# A nanobody against a Sulfitobacter histidine kinase

The starting design is a 113-residue nanobody that sits against a helical surface of a Sulfitobacter histidine kinase, using all three of its CDR loops.

Target sequence: MIDWLKINSLRDEIGKDDFPEVVEIFIEEVAEMISGLPPKGSRDTLGADLHALKGSALNLGFADFANLCQIGETRAANGDAAGIELEPILKCYEESKNAFLSGLENGKLT

Starting nanobody: QVQLQESGGGLVQPGGSLRLSCAASGTDSKLIYMGWYRQAPGKERELVASIVGESIIFYAESVEGRFTISRDNVKNTLYLQMNSLKPEDTAMYYCRDKIRGSWGQGTQVTVSS

All structures and outcomes here are computed predictions, and none has been checked by experiment. Residues are numbered sequentially along each chain, not by an antibody scheme.

In CDR1, K30 and I32 meet target D18, while Y33 lies against target I25, F26 and E29. CDR2 stretches from target L10 and E13, past F26, to H51, A52 and N59. Framework E61 also meets target H51. In CDR3, K98 forms a salt bridge with target E29, and I99 rests on target V22.

Each trial mutates the parent, meaning the best nanobody so far.

## Around the edges of the site

Does G53K+I99V make the nanobody stick better? In the parent, G53 grazes target I14 and I99 rests on target V22.

No, predicted binding stays roughly where it was, and the parent is kept. K53 lies against target I14 and forms a salt bridge with D18, while V99 shifts to target E21 and I25. An exposed salt bridge may add little, since both charges are already comfortable in water.

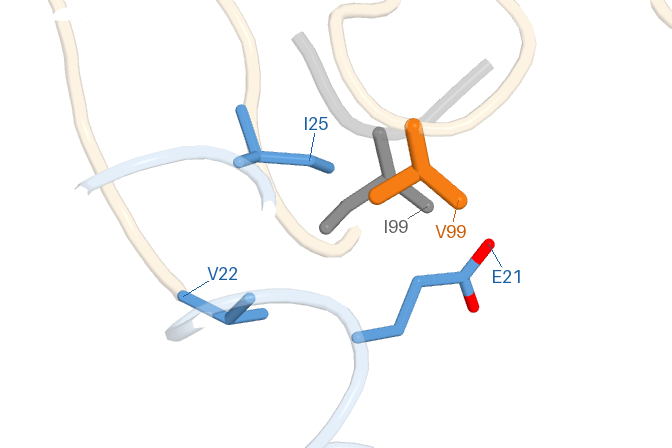
I99V near target E21, V22 and I25, with the old side chain gray, the new one orange and target residues blue. Dashes in these pictures mark polar contacts in a single prediction; only those that persist from model to model count as bonds in the text.

Where does I56R+Y59D land relative to the parent? Binder I56 touches target L10, E13 and N59, and Y59 makes a backbone hydrogen bond to target H51.

It is predicted to land below, and is dropped. The pose changes, and neither new residue holds a steady contact. Arginine may be too long and polar for the space beside target L10, though Y59D could also be responsible.

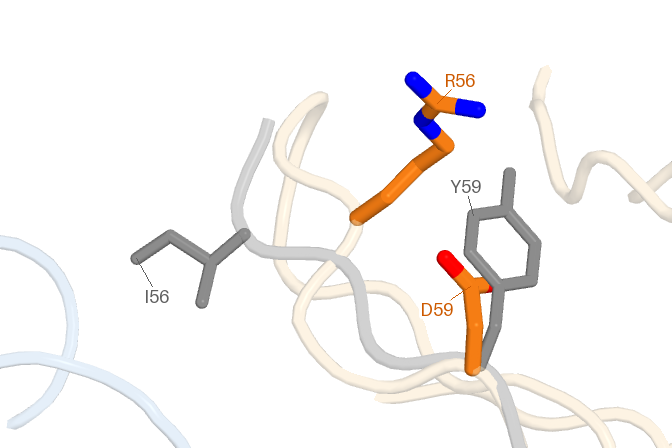
I56R+Y59D, with the old binder laid onto the new pose and no target residue close enough to draw.

Is it true that Y33F+Y59R binds more poorly? Binder Y33 lies on target I25, F26 and E29, hydrogen bonding to the last, while Y59 has its backbone bond to target H51.

Yes, predicted binding is weaker, so the parent stays. R59 preserves the backbone bond. F33 touches target V22, I25 and F26 but loses E29, which suggests that the tyrosine hydroxyl matters.

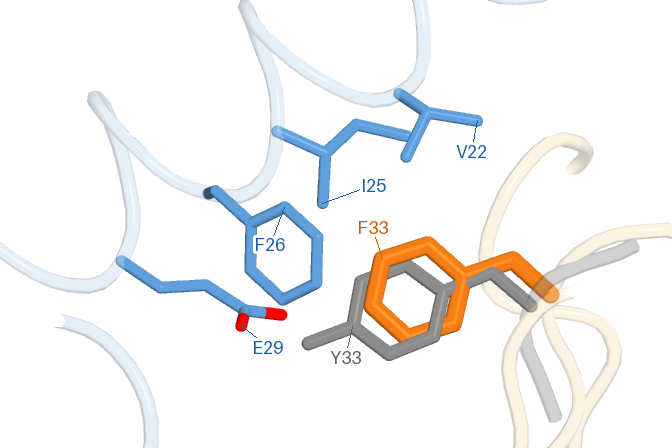
Y33F beside target V22, I25, F26 and E29.

Does K30R+Y59L strengthen binding? Binder K30 forms a salt bridge with target D18, and Y59 bonds to target H51.

No, modelled binding is about the same, and neither mutation is kept. Both interactions survive, probably because arginine retains the positive charge and a backbone bond needs no particular side chain.

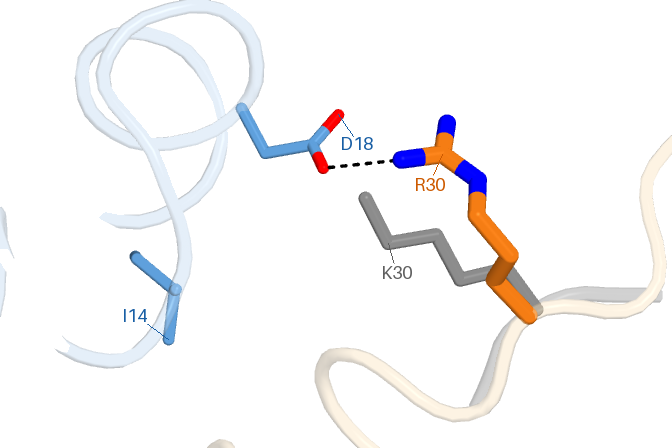
K30R beside target I14 and D18.

How does F58V+I99G compare with the parent, where F58 rests on target H51 and A52, and I99 on target V22?

It falls far below in predicted binding and is discarded. V58 touches target G55 instead, G99 hardly reaches target I25, and binder E61 loses its backbone bond to target H51. Shrinking two hydrophobic side chains at once probably gives up too much buried surface.

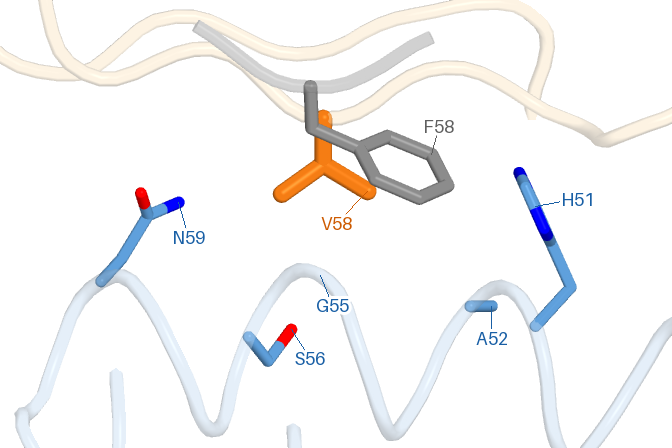
F58V near target H51, A52, G55, S56 and N59.

Would a colleague be justified in expecting weaker binding from I32V+I99M? Binder I32 touches target D18, and I99 touches target V22.

No, it is predicted to bind more strongly, and it becomes the parent. V32 still meets target D18, while M99 spans target D18, E21 and V22. Flexible methionine may follow the helix more closely than branched isoleucine, although the trial does not separate the two mutations.

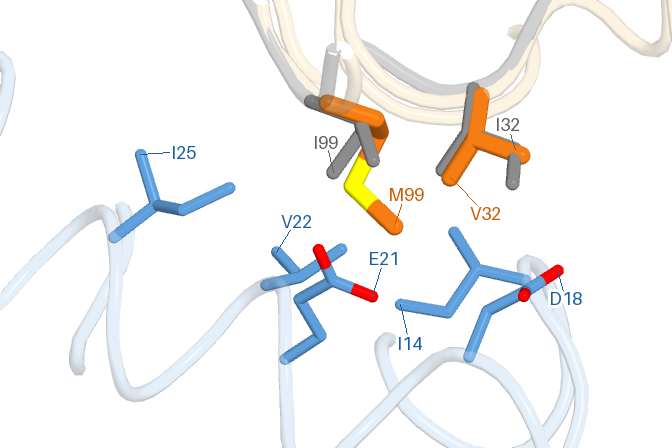
I32V+I99M near target I14, D18, E21, V22 and I25.

## The hydrophobic patch and its acidic rim

Does G53F+I56V give a tighter hold? In this parent, G53 skims target E13 and I14, and I56 leans on target L10.

No, predicted binding worsens, and the pair is dropped. F53 lies against target E13, but V56 has no stable partner, and binder F58 loses contact with target H51 and G55. Valine may fall short of target L10, or the new ring may displace the loop.

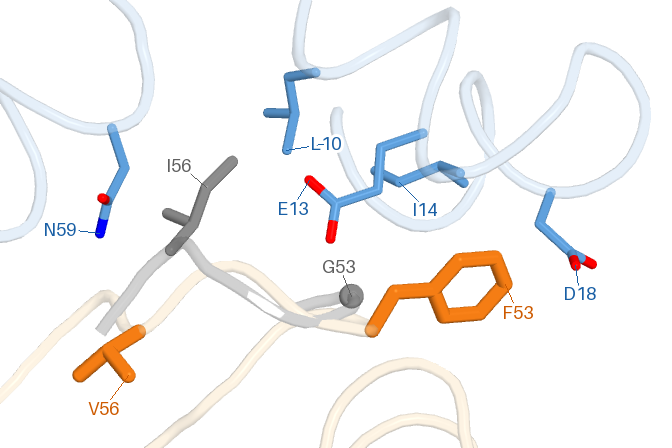
G53F+I56V near target L10, E13, I14, D18 and N59.

Where does V52T+G53K stand? Binder V52 sits against target F26, while G53 only brushes target E13 and I14.

The prediction puts it far below the parent, which stays. T52 trades target F26 for a hydrogen bond to E13, and K53 makes little contact. Since G53K appeared earlier in a neutral pair, suspicion falls on placing a hydroxyl at a hydrophobic contact.

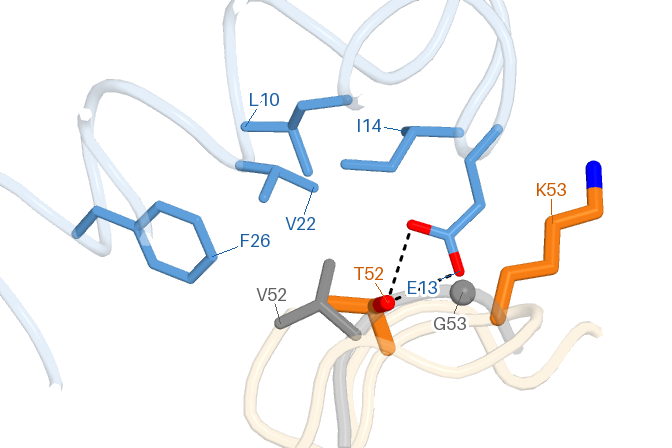
V52T+G53K near target L10, E13, I14, V22 and F26.

Is K98Y+M99K a poorer binder than the parent? There, K98 pairs with target E29, and M99 covers target D18, E21 and V22.

Yes, it is predicted to be poorer and is set aside. Y98 rests on target I25 and E29, and salt bridges form from K99 to target E21 and from binder R96 to target E29. However, binder Y33 loses its hold on E29, and the new charge pairs apparently do not compensate.

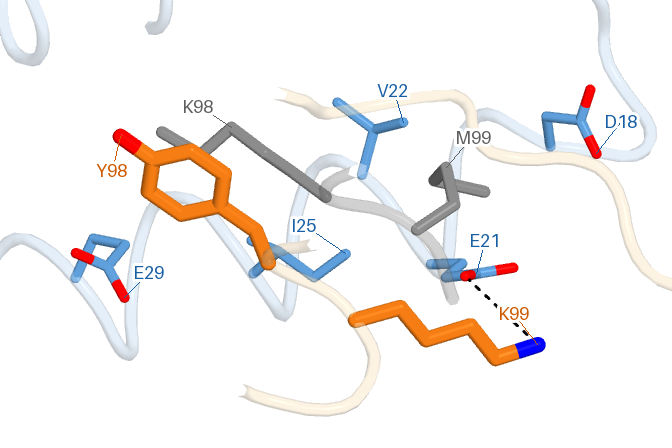
K98Y+M99K near target D18, E21, V22, I25 and E29.

Does S55N+I56Q help the nanobody stick? Binder S55 hydrogen bonds to target E13, and I56 touches target L10.

No, predicted binding is far worse, and the parent is retained. No reliable pose emerges, so contacts cannot explain the result. Longer polar side chains may fit this part of the loop poorly.

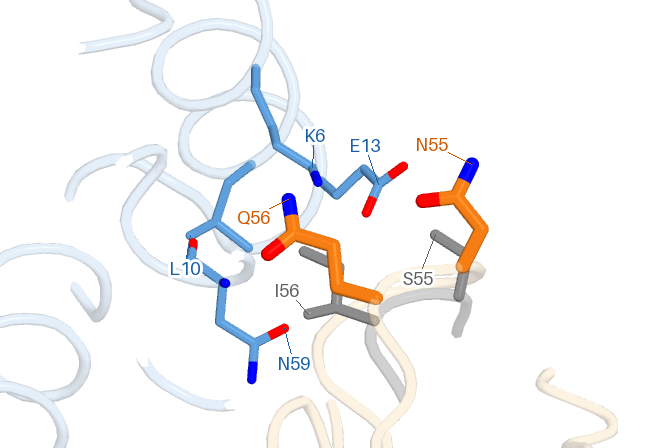
S55N+I56Q with target K6, L10, E13 and N59.

Where does V52P+G53T land? The parent's V52 touches target F26, and its G53 grazes target E13 and I14.

It lands far lower in the prediction and is rejected. P52 keeps target F26, and T53 touches target E13 and I14, hydrogen bonding to E13. Further along, binder F58, Y59 and E61 all lose contacts with target H51. Proline's constrained backbone may reshape the loop.

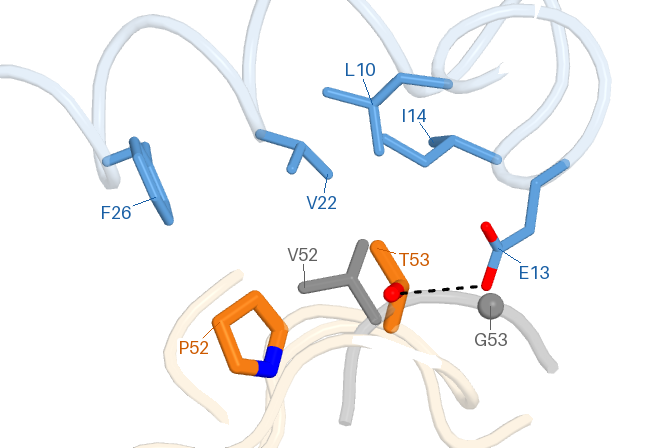
V52P+G53T near target L10, E13, I14, V22 and F26.

Is it fair to expect weaker binding from Y33G+I56D? Binder Y33 engages target I25, F26 and E29, and I56 meets target L10.

Yes, modelled binding is far weaker, and the variant is dropped. It has no dependable pose. Removing a large ring and placing a charge beside leucine could each be costly.

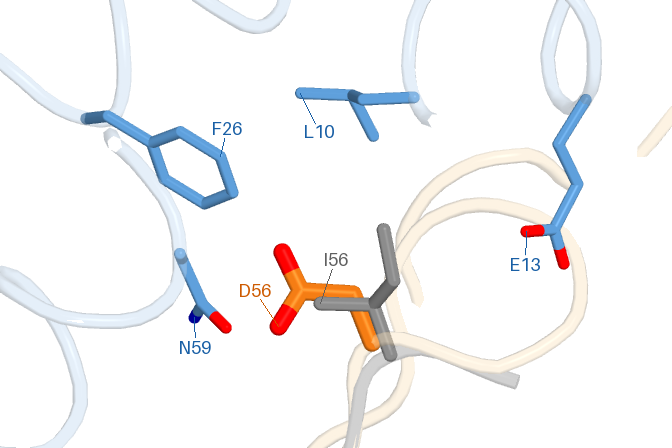
I56D, with the variant laid onto the earlier design's pose, near target L10, E13, F26 and N59.

## Along CDR2 and across to CDR1

Does Y33L+F58R improve binding? Binder Y33 lies on target I25, F26 and E29, and F58 on target H51, A52 and G55.

No, predicted binding is much worse, so the parent stands. The variant's placement is uncertain. Leucine cannot supply tyrosine's hydrogen bond, and arginine probably suits the compact surface around target A52 and G55 poorly.

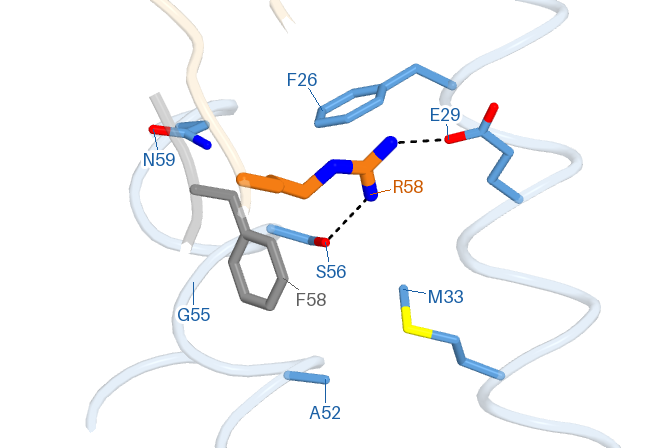
F58R with target F26, E29, M33, A52, G55, S56 and N59.

How does I57T+F58L compare with the parent? Binder I57 has no lasting target contact, while F58 covers target H51, A52 and G55.

It comes out above in predicted binding and becomes the parent. T57 just brushes target N59, and L58 settles on target G55 and S56. Those small residues leave the helix backbone accessible, and leucine may fit there more snugly than a flat ring. T57 may contribute too.

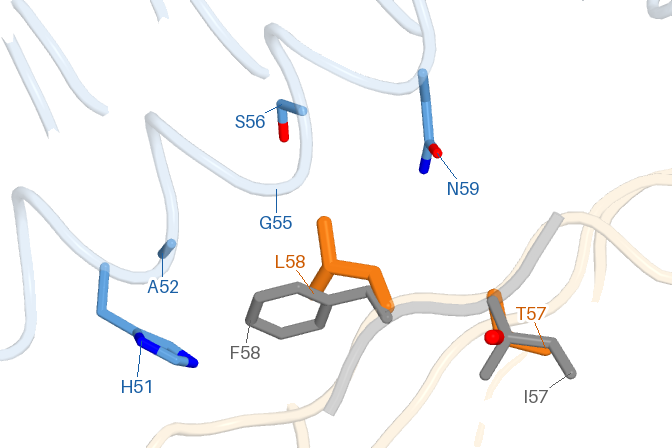
I57T+F58L near target H51, A52, G55, S56 and N59.

Is it true that G53T+I56T weakens binding? In this parent, G53 skims target E13 and I14, and I56 touches target L10, E13 and N59.

No, predicted binding is stronger, and both mutations are carried forward. T53 rests on target E13. T56 hydrogen bonds to target K6 while touching L10, F26 and N59. The loop exchanges backbone bonds to target E13 for one to K6, and binder V52 gains target I14 and V22. Threonine's methyl and hydroxyl plausibly suit this boundary between hydrophobic and polar surface.

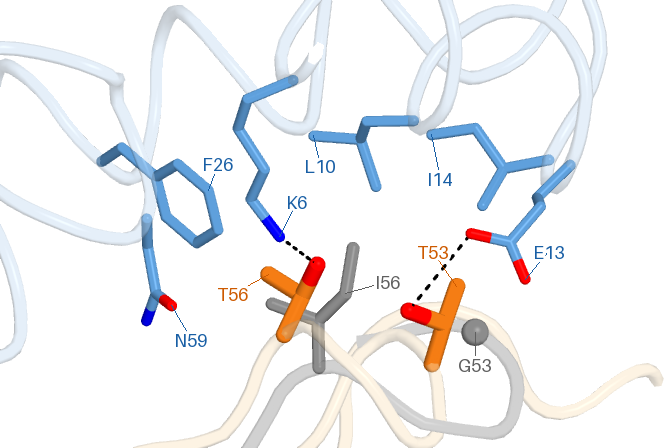
G53T+I56T near target K6, L10, E13, I14, F26 and N59.

Does T56A+M99I make the nanobody stick better? Binder T56 engages target K6, L10, F26 and N59, and M99 spans target D18, E21 and V22.

No, computed binding is worse, and the parent is kept. A56 reaches only target N59, and I99 only target E21. Both shorter side chains cover less surface, which probably explains the decline.

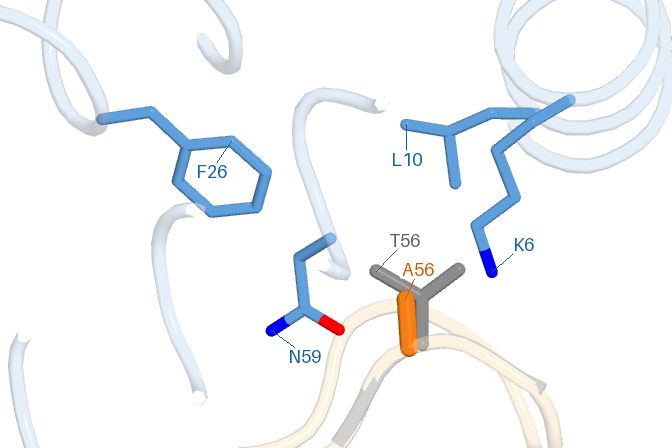
T56A near target K6, L10, F26 and N59.

Where does Y33R+V52F stand? Binder Y33 meets target I25, F26 and E29, while V52 nestles among target I14, V22 and F26.

It is predicted to be far below the parent and is discarded. No trustworthy pose is found. Phenylalanine may overfill valine's space, and arginine, though opposite in charge to target E29, may not replace the ring's packing.

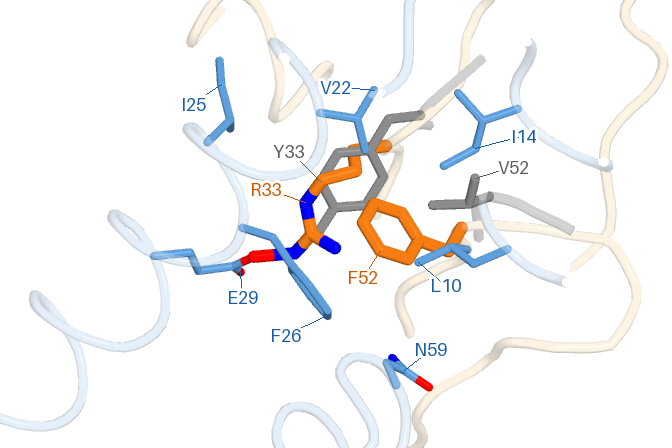
Y33R+V52F with target L10, I14, V22, I25, F26, E29 and N59.

Should we expect poorer binding from Y33N+T53E? The parent's Y33 touches target I25, F26 and E29, and its T53 touches target E13.

Yes, predicted binding is far poorer, and the parent remains. The nanobody adopts another pose, with N33 grazing target L101 and E105, and E53 touching target I27 and pairing with K97. Loss of the ring and repulsion from target E13 could both disfavor the original site.

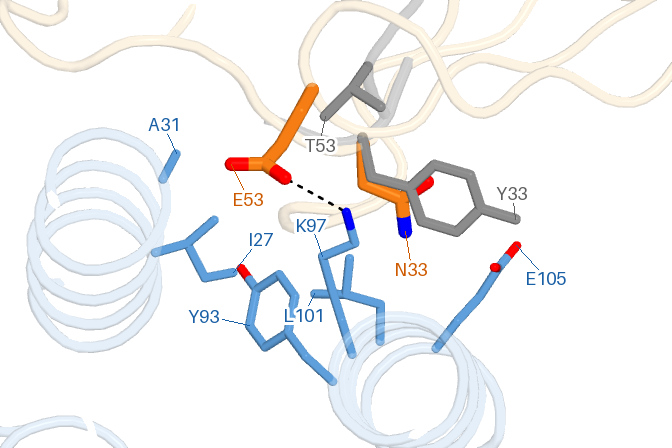
Y33N+T53E, with the old binder laid onto the new pose, near target I27, A31, Y93, K97, L101 and E105.

Does T57V+L58Y tighten binding? Binder T57 now makes a backbone hydrogen bond to target N59, and L58 lies on target G55 and S56.

No, predicted binding is far worse, and neither mutation is kept. V57 loses the bond, Y58 moves to target A52, and binder S55 and T56 lose contacts with target K6 and F26, respectively. The bulkier ring may lever the loop out of place.

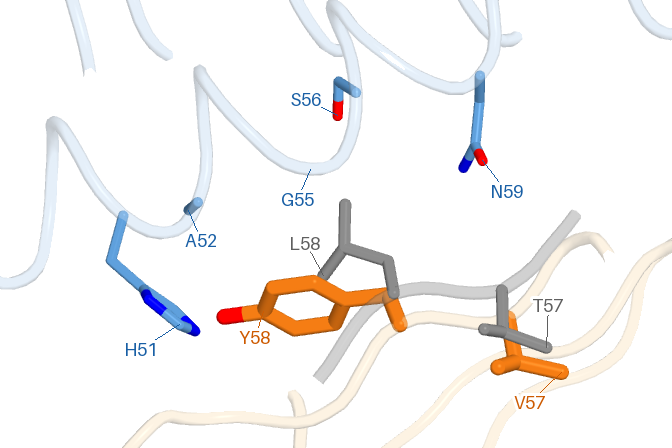
T57V+L58Y near target H51, A52, G55, S56 and N59.

## The whole interface

The best design carries I32V+G53T+I56T+I57T+F58L+I99M. It is predicted to bind far better than the start, with a confidently modelled interface.

Final nanobody: QVQLQESGGGLVQPGGSLRLSCAASGTDSKLVYMGWYRQAPGKERELVASIVTESTTLYAESVEGRFTISRDNVKNTLYLQMNSLKPEDTAMYYCRDKMRGSWGQGTQVTVSS

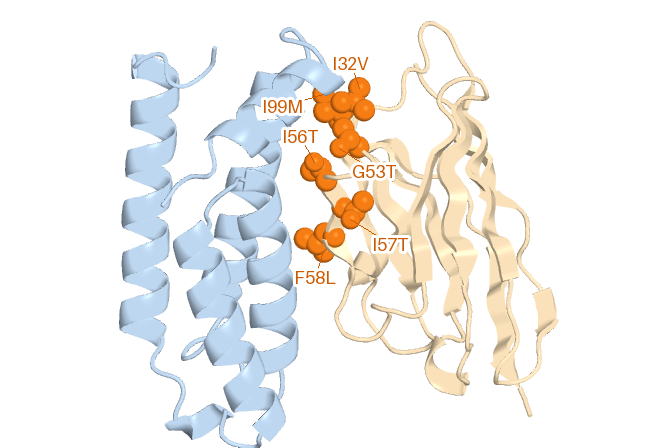
The final complex, with the target pale blue, the binder pale orange and side chains that differ from the start as orange spheres.

Because mutations come in pairs, preferences at single positions are inferences. At the center, the predictions favor binder Y33, with its ring on target I25 and F26 and its hydroxyl at E29, alongside a small hydrophobic V52. In the rest of CDR2 they favor compact side chains: threonines at binder 53, 56 and 57, with T56 linking target K6 to the hydrophobic patch, and leucine at binder 58 against target G55 and S56.

On the acidic rim, they favor methionine at binder 99, with positive charges retained at binder 30 and 98 to meet target D18 and E29. Binder 59 bonds through the backbone and appears to accept leucine as well as tyrosine.

The predictions argue against replacing binder Y33, putting a polar residue, proline or a large ring at binder 52, or placing charged or long polar side chains at binder 56 and 58. Above all, they disfavor new contacts that come at the cost of the grip around target F26, E29 and H51.